Student: How does an antibody grip a surface crowded with carboxylates and polar groups that water already satisfies? That is the problem at this site on CutA, a divalent-cation tolerance protein from Pseudoalteromonas.

The target is: MQLNEHTLGSKLSFDTIWAQRNSRQNTMSTPYRLVMTTCDSKDNAKHIAAHLVLNKLAACVNILPQLESIYMWQGEVTQSDEFKLLIKTKSALVNDVIEVIQTEHSYDVPEVQVIEITDGAQQYFNWMEEVLN

The starting antibody Fv is: VH: QVQLVQSGAEVKKPGSSVKVSCKASGYIVSDQRLHWVRQAPGQGLEWIGYIFYSRGRLEYNQNFKDKATITADESTNTAYMELSSLRSEDTAFYFCARIKPENSYWGQGTTVTVSS VL: DIQLTQSPSSLSASVGDRVTMSCKSSQSLLYLIIGSSYLAWYQQKPGKAPKLLIYWADKLASGVPSRFSGSGSGTDFTLTISSLQPEDIATYYCHQDYSGHTFGGGTKLEIK

Here is the predicted structure of the unmutated complex.
């Protein structure tokens, strides 16, 4: 919706309300994290996932079906079949999660990224807290 | 291409200390677990501990907790193990190793001899 | 702590023989969900560092000859050499990383 900035009678009140509403939309991240890694085999993916869940370092690990990864390698477009892990955890355990991935992963330099979870269903977060260390 | 090269043999007197180095090439030593393993003459392999420097992790076999100190130096890509209060039963071959489920790389070993 | 017991402690065989050796764990190394056991086999030749042969009980490590195989699950594990070669003279160790790190006492293999 277009705003009419030169409407004198309502401009100050409208601008004040708009600023207050927009400042509340700047939410902080939750203590929860999504960690991602990519494996070249289902066996390695399952081993990492099981290790994380059984040691209460992850509440859940999704193993996405075999992916096609396309990337440039040594000047050539290369394709590989891989598995993606989506690891649901909390910030306090991220260091432990990354250690397990780097240790148990078949690659010498595994892909590992940590993504902040900014919002979510509180009942799901409560469950995560119950099952995590 | 991954290589672990250890410092040379050491002859030490009882009560002294020794520091063995393990220089990595082909990977960044602080980004993986680096293990130390002992083998006394004619004996089997005994795990001492590991460091995962970038993750701030140190783990020791309970039997070595007061004997060994494991450290690393990112600037030289080198791990170290110091043995304190040496006794004759500390005479052994000492290995550093990068151990992953599907592959492992081992240093050549360092002989530490403790004798008066 | 998990204890690994290897048997026999030494073994003598002829070139071409099928050779087996055992590793027994004081507790299960099995992750039931995935059906895999956290047991590795290493070969160590005199004066050399150990070399990985088998991981997760039955997976052959890269570059290892196919005459080597591992079997077993949970607490009882076997390393097999289907046709012994002269270069297989070594001591063989099992290793677990299910909880902490433990090596077995080793099986020394000699050629008759």
């Amino acid at each position: 919706m277009q705003l009419n900035e030169h409407t004198l009678g309502s401009k100050l009140s409208f601008d004040t309300i708009w600023a207050q509403r927009n400042s509340r939309q700047n939410t902080m991240s939750t203590p929860y994290r999504l960690v991602m890694t990519t494996c070249d085999s289902k066996d390695n993916a399952k081993h990492i996932a099981a290790h994380l869940v059984l040691n209460k370092l992850a509440a859940c690990v999704n193993i996405l079906p075999q992916l096609e990864s396309i990337y440039m390698w040594q000047g050539e477009v290369t394709q590989s079949d891989e598995f993606k892990l989506l690891i649901k955890t909390k910030s306090a355990l991220v260091n432990d999660v990354i250690e397990v991935i780097q240790t148990e992963h078949s690659y010498d330099v595994p892909e590992v990224q940590v993504i902040e979870i900014t919002d979510g269903a509180q009942q799901y977060f409560n469950w995560m807290e119950e099952v995590l260390n | 291409q991954v290589q672990l090269v250890q410092s040379g043999a050491e002859v030490k007197k009882p009560g002294s200390s020794v520091k063995v180095s393990c220089k990595a090439s082909g990977y960044i030593v602080s980004d993986q677990r680096l293990h130390w393993v002992r083998q006394a003459p004619g004996q089997g392999l005994e795990w001492i501990g590991y460091i995962f420097y970038s993750r701030g992790r140190l783990e020791y076999n309970q039997n070595f907790k007061d004997k060994a100190t494991i450290t690393a130096d990112e600037s030289t890509n080198t791990a170290y193990m110091e043995l304190s209060s040496l006794r004759s039963e500390d005479t052994a071959f000492y290995f550093c190793a990068r151990i992953k489920p599907e592959n492992s790389y081992w240093g050549q070993g360092t002989t530490v001899t403790v004798s008066s | 702590d998990i204890q690994l017991t290897q048997s026999p402690s030494s073994l003598s065989a002829s070139v071409g023989d099928r050779v087996t050796m055992s590793c027994k764990s004081s507790q299960s190394l099995l992750y039931l969900i995935i059906g895999s056991s956290y047991l590795a086999w290493y070969q160590q030749k005199p004066g050399k560092a150990p070399k990985l042969l088998i991981y997760w009980a039955d997976k052959l490590a890269s570059g290892v000859p196919s005459r080597f195989s591992g079997s077993g699950s949970g607490t009882d594990f076997t390393l097999t050499i289907s046709s012994l070669q002269p270069e297989d003279i070594a001591t063989y160790y099992c290793h677990q990383d299910y909880s902490g790190h433990t090596f077995g006492g080793g099986t020394k293999l000699e050629i008759k």

Tutor: All the structures and outcomes we discuss are computed, not measured. Numbering is sequential along each chain. Antibody residues are marked heavy or light, and the rest are the target's. Each round mutates the parent, the best design so far.

Student: Would you expect heavy Arg55→Asn/Lys100→Tyr to destabilise the complex?

Tutor: Yes, it is predicted to be greatly destabilised. In the parent, heavy Arg55 hydrogen-bonds to Asn95 and rests against Ile98 and Glu99, while heavy Lys100 bonds to the backbone of Gln102, His105 and Tyr107. The variant cannot be placed reliably, so its contacts are unknown.

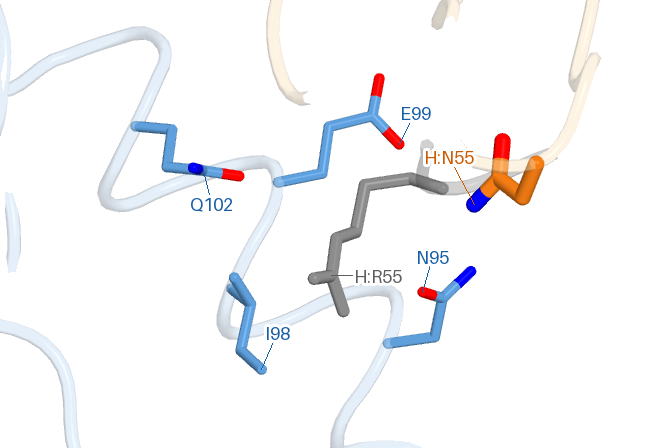
Heavy Arg55→Asn overlaid on the parent's pose, with the old side chain gray, the new one orange, and target Asn95, Ile98, Glu99 and Gln102 blue. Here and below, any dashes link polar atoms that lie close in one sampled model; the text counts only contacts that most of the models share.

Student: Heavy Phe52→Tyr/Lys100→His would impair recognition. True?

Tutor: True, predicted recognition is severely impaired, with no trustworthy pose. The parent's heavy Phe52 lies against Glu99 and Gln102. Histidine may be too short to replace lysine among the backbone carbonyls, though either mutation could be responsible.

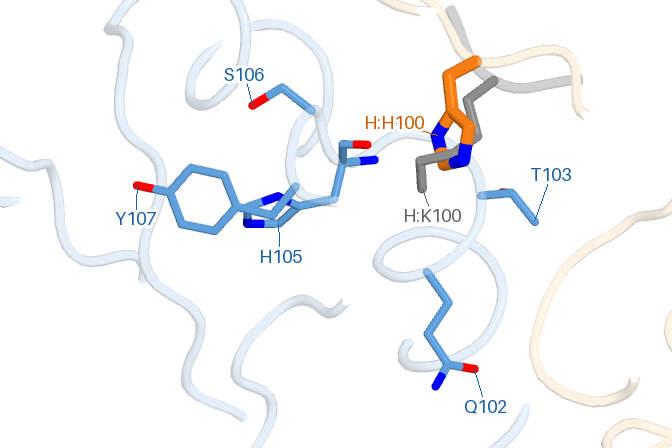
Heavy Lys100→His with target Gln102, Thr103, His105, Ser106 and Tyr107.

Student: Any binding penalty from heavy Asp31→Lys/light Ser36→Asp?

Tutor: Yes, a large predicted penalty. Heavy Asp31 only grazes Gln102, light Ser36 has no settled partner, and the variant's placement is uncertain, so contacts don't explain it.

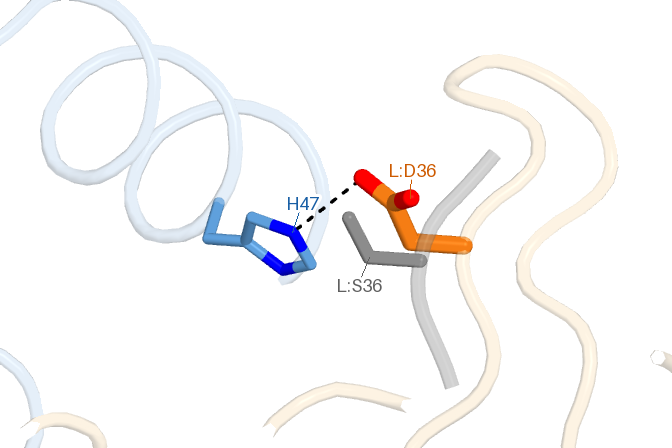
Light Ser36→Asp with target His47.

Student: Would heavy Arg33→Ala/Glu102→Ala destabilise the complex?

Tutor: Yes, severely in the prediction, which finds no dependable pose. Heavy Arg33 forms a salt bridge with Glu99 and a hydrogen bond with Thr103, whereas heavy Glu102 just brushes Asn44 and Ser106. Losing the positive charge is plausibly the greater cost.

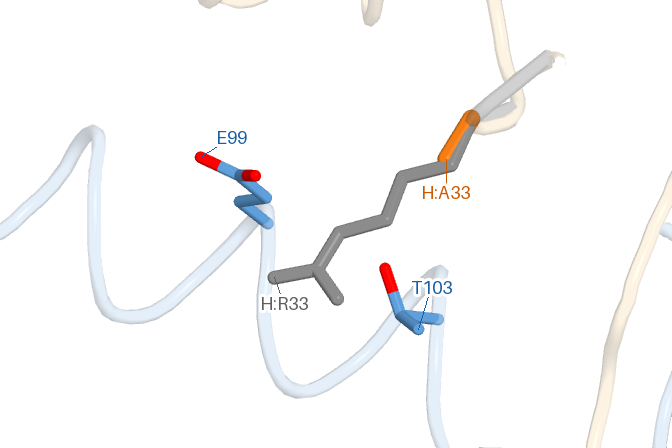
Heavy Arg33→Ala with target Glu99 and Thr103.

Student: Heavy Arg55→Ser/light Ser36→Leu would impair recognition. True?

Tutor: Not true; predicted recognition improves greatly, and this becomes the parent. Heavy Ser55 gives up Asn95 and Ile98 but hydrogen-bonds to Glu99, and light Leu36 adds packing against Asp43. Heavy Arg33 gains a salt bridge with Glu104 and heavy Pro101 reaches His47, although heavy Tyr50 loses its bond to Glu99. The interface seems to resettle, and neither mutation earns sole credit.

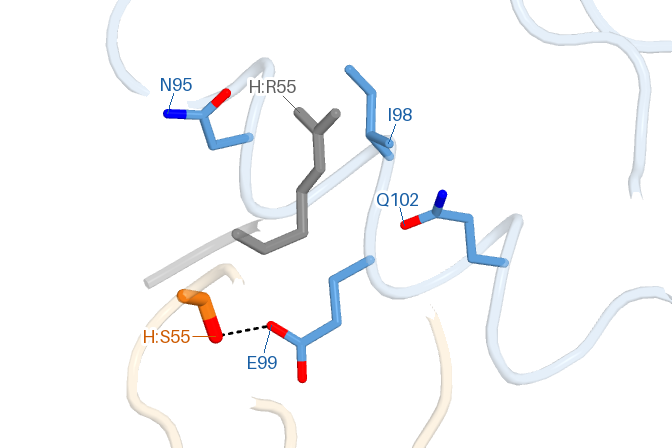
Heavy Arg55→Ser with target Asn95, Ile98, Glu99 and Gln102.

Student: Any penalty from heavy Phe52→Leu/Arg57→Lys?

Tutor: None predicted, and no bonus either, so the parent stays. Leucine covers Glu99 and Thr103 as the ring does. Lysine drops arginine's salt bridges to Asp96 and Glu99, perhaps offset by new hydrogen bonds from heavy Glu102 to Ser41 and Ser106.

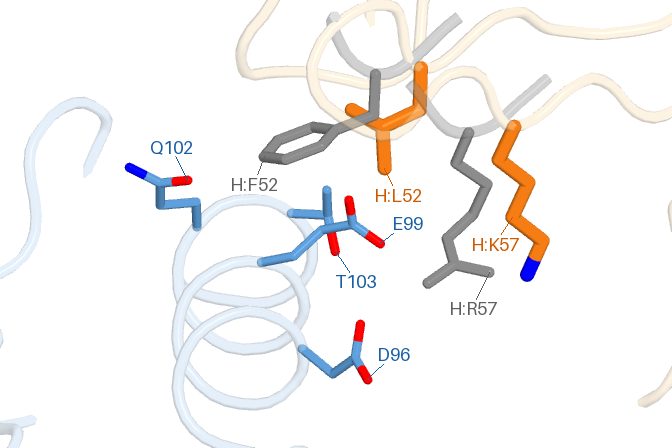
Heavy Phe52→Leu/Arg57→Lys with target Asp96, Glu99, Gln102 and Thr103.

Student: Would heavy Arg57→Lys/light Asp97→Phe destabilise the complex?

Tutor: No, it is predicted to be stabilised, and both mutations carry forward. Here heavy Lys57 keeps the Glu99 bridge, heavy Arg33 loses its own to that residue, and heavy Glu102 gains bonds to Ser41 and the Asn44 backbone. Neither residue at light 97 makes steady contact, but removing a negative charge near an acidic surface may help.

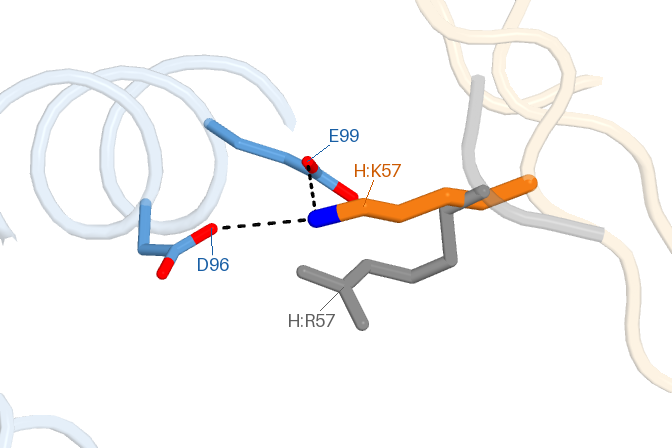
Heavy Arg57→Lys with target Asp96 and Glu99.

Student: Light Tyr31→Asn/Leu36→Ser would impair recognition. True?

Tutor: True, predicted recognition falls sharply. In CDR-L1, light Tyr31 covers Ala50 and Leu54, and light Leu36 covers Asp43 and His47. Their small polar replacements hardly reach this helix, suggesting that it needs nonpolar bulk against it.

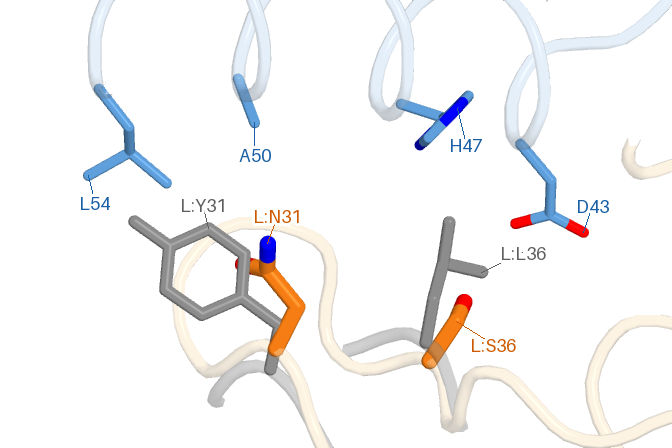
Light Tyr31→Asn/Leu36→Ser with target Asp43, His47, Ala50 and Leu54.

Student: Any penalty from heavy Pro101→Gln/Glu102→Pro?

Tutor: Yes, a large one is predicted. Glutamine loses proline's packing against His47 and Glu104. The new proline still touches Ser106 but cannot make glutamate's bonds to Ser41 and Asn44. Moving a proline may also distort CDR-H3.

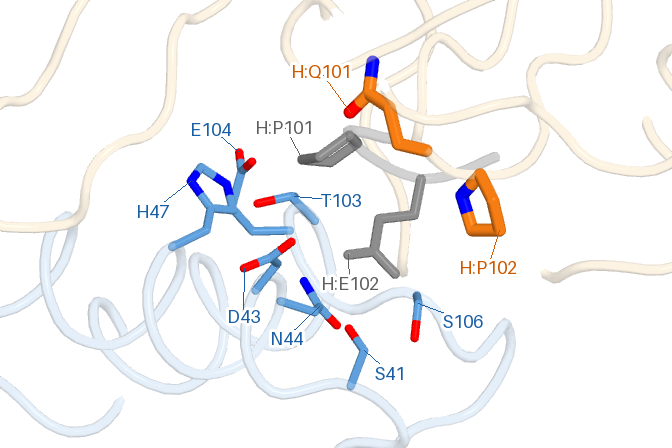
Heavy Pro101→Gln/Glu102→Pro with target residues including Ser41, Asn44, His47, Glu104 and Ser106.

Student: Would heavy Arg98→Lys/Lys100→Phe destabilise the complex?

Tutor: Yes, computed stability drops steeply. Heavy Lys98 keeps the charge but loses the Asp108 salt bridge, perhaps through shorter reach. Phenylalanine's ring cannot donate hydrogen bonds to the backbone of Gln102, His105 and Tyr107. Both losses may count.

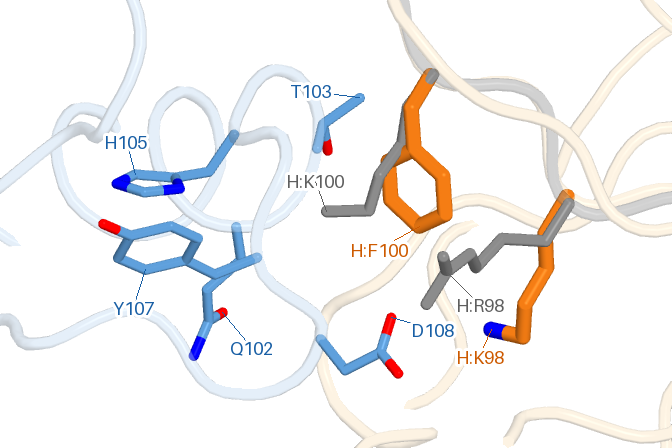
Heavy Arg98→Lys/Lys100→Phe with target Gln102, Thr103, His105, Tyr107 and Asp108.

Student: Heavy Arg33→Lys/light Tyr31→Leu would impair recognition. True?

Tutor: Not true; predicted recognition improves, making this the parent. Heavy Lys33 preserves the Glu104 bridge and Thr103 packing, while light Leu31 keeps Leu54 but releases Ala50. Heavy Lys100 shifts a backbone bond from Tyr107 to Thr103. Retaining charge and hydrophobicity may explain the tolerance, but the gain has no clear source.

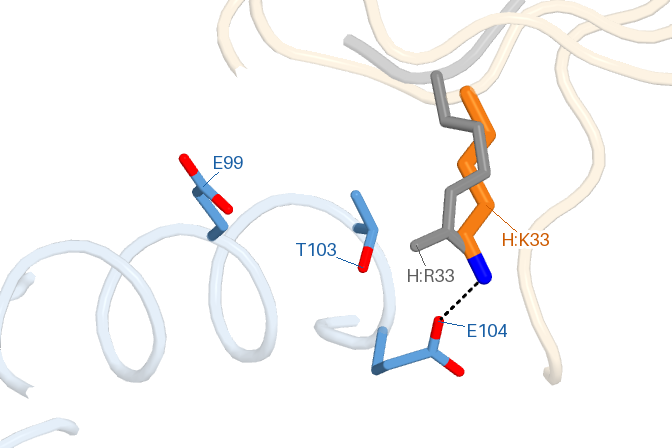
Heavy Arg33→Lys with target Glu99, Thr103 and Glu104.

Student: Any penalty from light Ile34→Trp/Trp56→Arg?

Tutor: Yes, a large computed penalty. Light Trp34 still meets Lys46 and Ala50, and light Arg56 still meets Asp43 and His47, so the contacts offer little explanation. Crowding or the loss of a broad aromatic face at light 56 is possible.

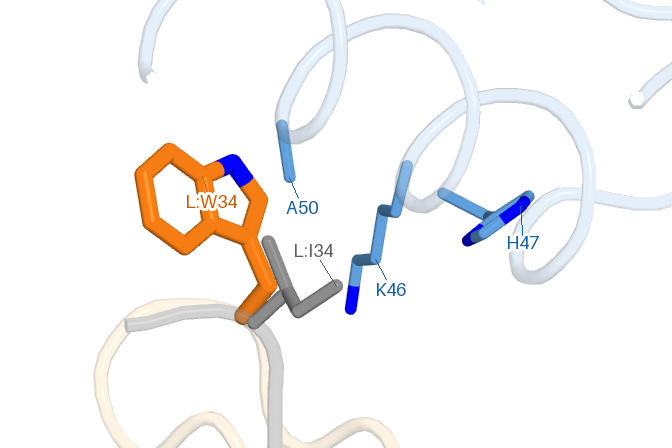
Light Ile34→Trp with target Lys46, His47 and Ala50.

Student: Would heavy Phe52→Leu/light Ser37→Asn destabilise the complex?

Tutor: No, predicted stability stays about the same, and the parent stands. Leucine again lies against Glu99 and Thr103, suggesting that aromaticity is dispensable there. Light 37 has no regular partner either way.

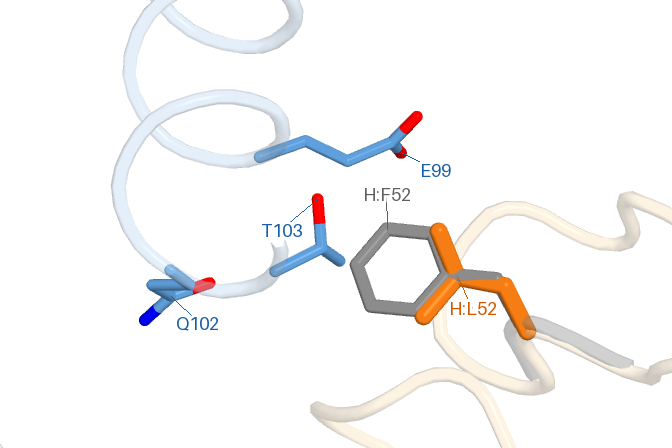
Heavy Phe52→Leu with target Glu99, Gln102 and Thr103.

Student: Heavy Tyr53→Ala/light Ala61→Leu would impair recognition. True?

Tutor: Not true; modelled recognition holds steady, and neither is kept. These CDR-H2 and CDR-L2 positions make no lasting target contact before or after, which probably explains their tolerance of size changes.

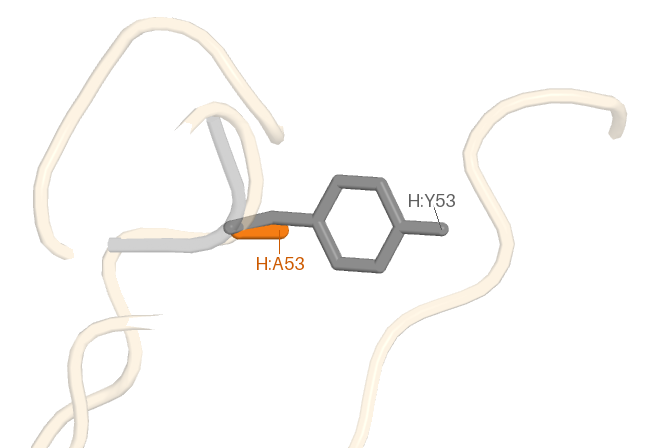
Heavy Tyr53→Ala, with no target residue near enough to draw.

Student: Any penalty from heavy Ile28→Thr/Ser104→Ala?

Tutor: None predicted, nor a bonus, so the parent remains. One position gains a hydroxyl and the other loses one, but neither consistently engages the target in either form.

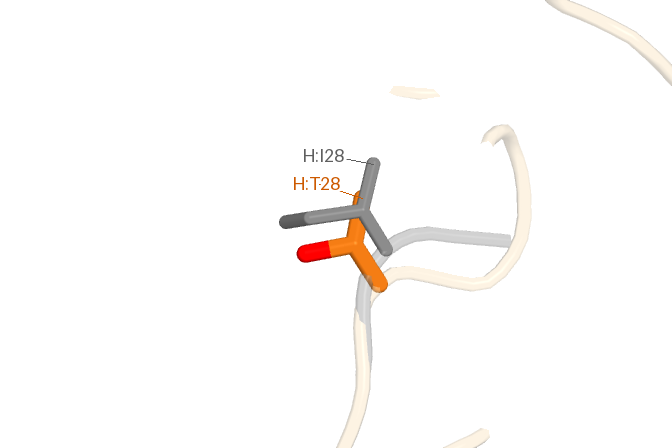
Heavy Ile28→Thr, with no target residue near enough to draw.

Student: Would heavy Phe52→Tyr/light Tyr38→Asn destabilise the complex?

Tutor: Yes, it is predicted to be destabilised. Heavy Tyr52 keeps its packing and adds a hydrogen bond to Gln102, but light Asn38 loses tyrosine's bond and packing with His47. Heavy Lys100 also releases the Thr103 backbone. The losses apparently outweigh the gain.

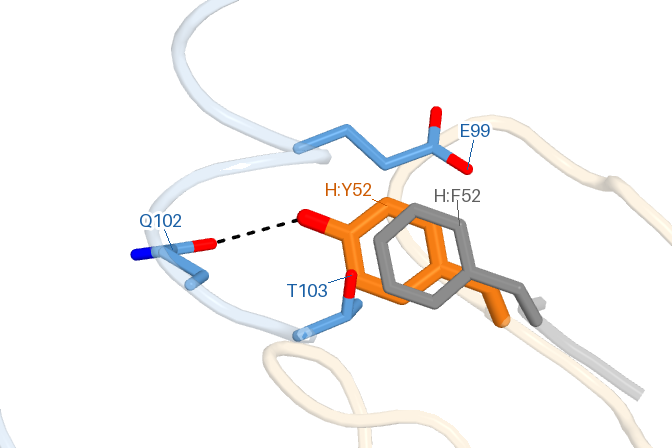
Heavy Phe52→Tyr with target Glu99, Gln102 and Thr103.

Student: Light Tyr38→Asn/Trp56→His would impair recognition. True?

Tutor: True, predicted recognition is greatly impaired. Light Asn38 only skims His47, while light His56 keeps His47 but loses Asp43. Shrinking both aromatics probably leaves this helix poorly covered.

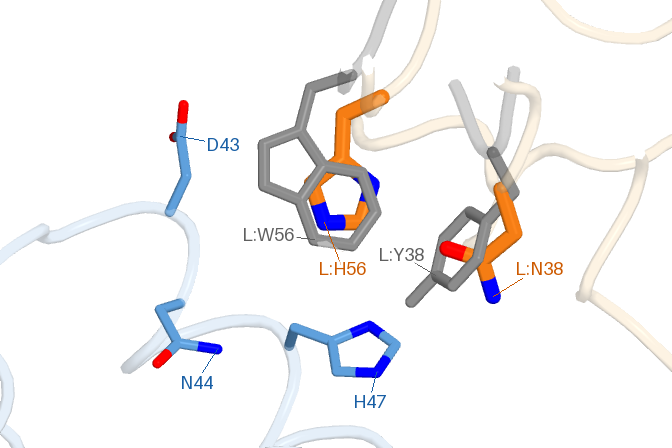
Light Tyr38→Asn/Trp56→His with target Asp43, Asn44 and His47.

Student: Which design comes out best overall?

Tutor: The one carrying heavy Arg33→Lys/Arg55→Ser/Arg57→Lys and light Tyr31→Leu/Ser36→Leu/Asp97→Phe. It is predicted to be far better than the start, with a confidently modelled interface.

Its sequence is: VH: QVQLVQSGAEVKKPGSSVKVSCKASGYIVSDQKLHWVRQAPGQGLEWIGYIFYSSGKLEYNQNFKDKATITADESTNTAYMELSSLRSEDTAFYFCARIKPENSYWGQGTTVTVSS VL: DIQLTQSPSSLSASVGDRVTMSCKSSQSLLLLIIGLSYLAWYQQKPGKAPKLLIYWADKLASGVPSRFSGSGSGTDFTLTISSLQPEDIATYYCHQFYSGHTFGGGTKLEIK

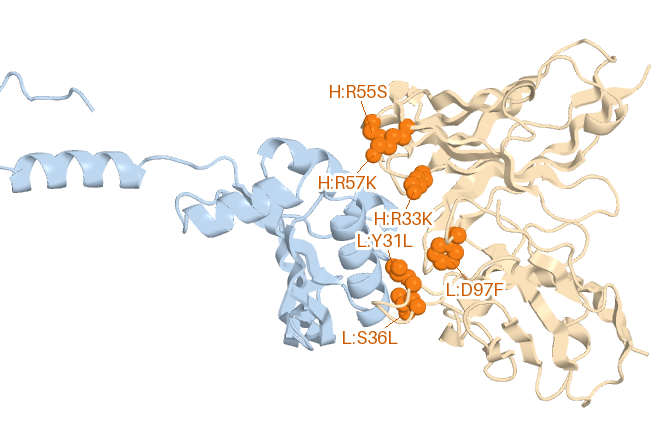
The final complex, with the target pale blue, the binder pale orange and side chains that differ from the start as orange spheres.

Student: So what does this target want from a binder?

Tutor: The predictions favor positive side chains opposite its acids: heavy Lys33 at Glu104, heavy Lys57 at Glu99, heavy Arg98 at Asp108 and light Lys59 at Asp43. In CDR-H3, they favor heavy Lys100 donating hydrogen bonds to the target backbone, heavy Pro101 against His47 and Glu104, and heavy Glu102 bonding to Ser41, Asn44 and Ser106.

They also favor nonpolar cover for the helix from Asp43 to Leu54, supplied by light Leu31, Ile34 and Leu36, with the large aromatics light Tyr38 and Trp56 against His47. Heavy 52 appears to accept phenylalanine or leucine.

They argue against rings at heavy 100, removing the charge at heavy 33, moving the CDR-H3 proline, and small polar residues in the light chain's packing patch. Light Ile34→Trp/Trp56→Arg warns that keeping the same partners is not enough. Since the mutations all come in pairs, each single-position preference remains an inference.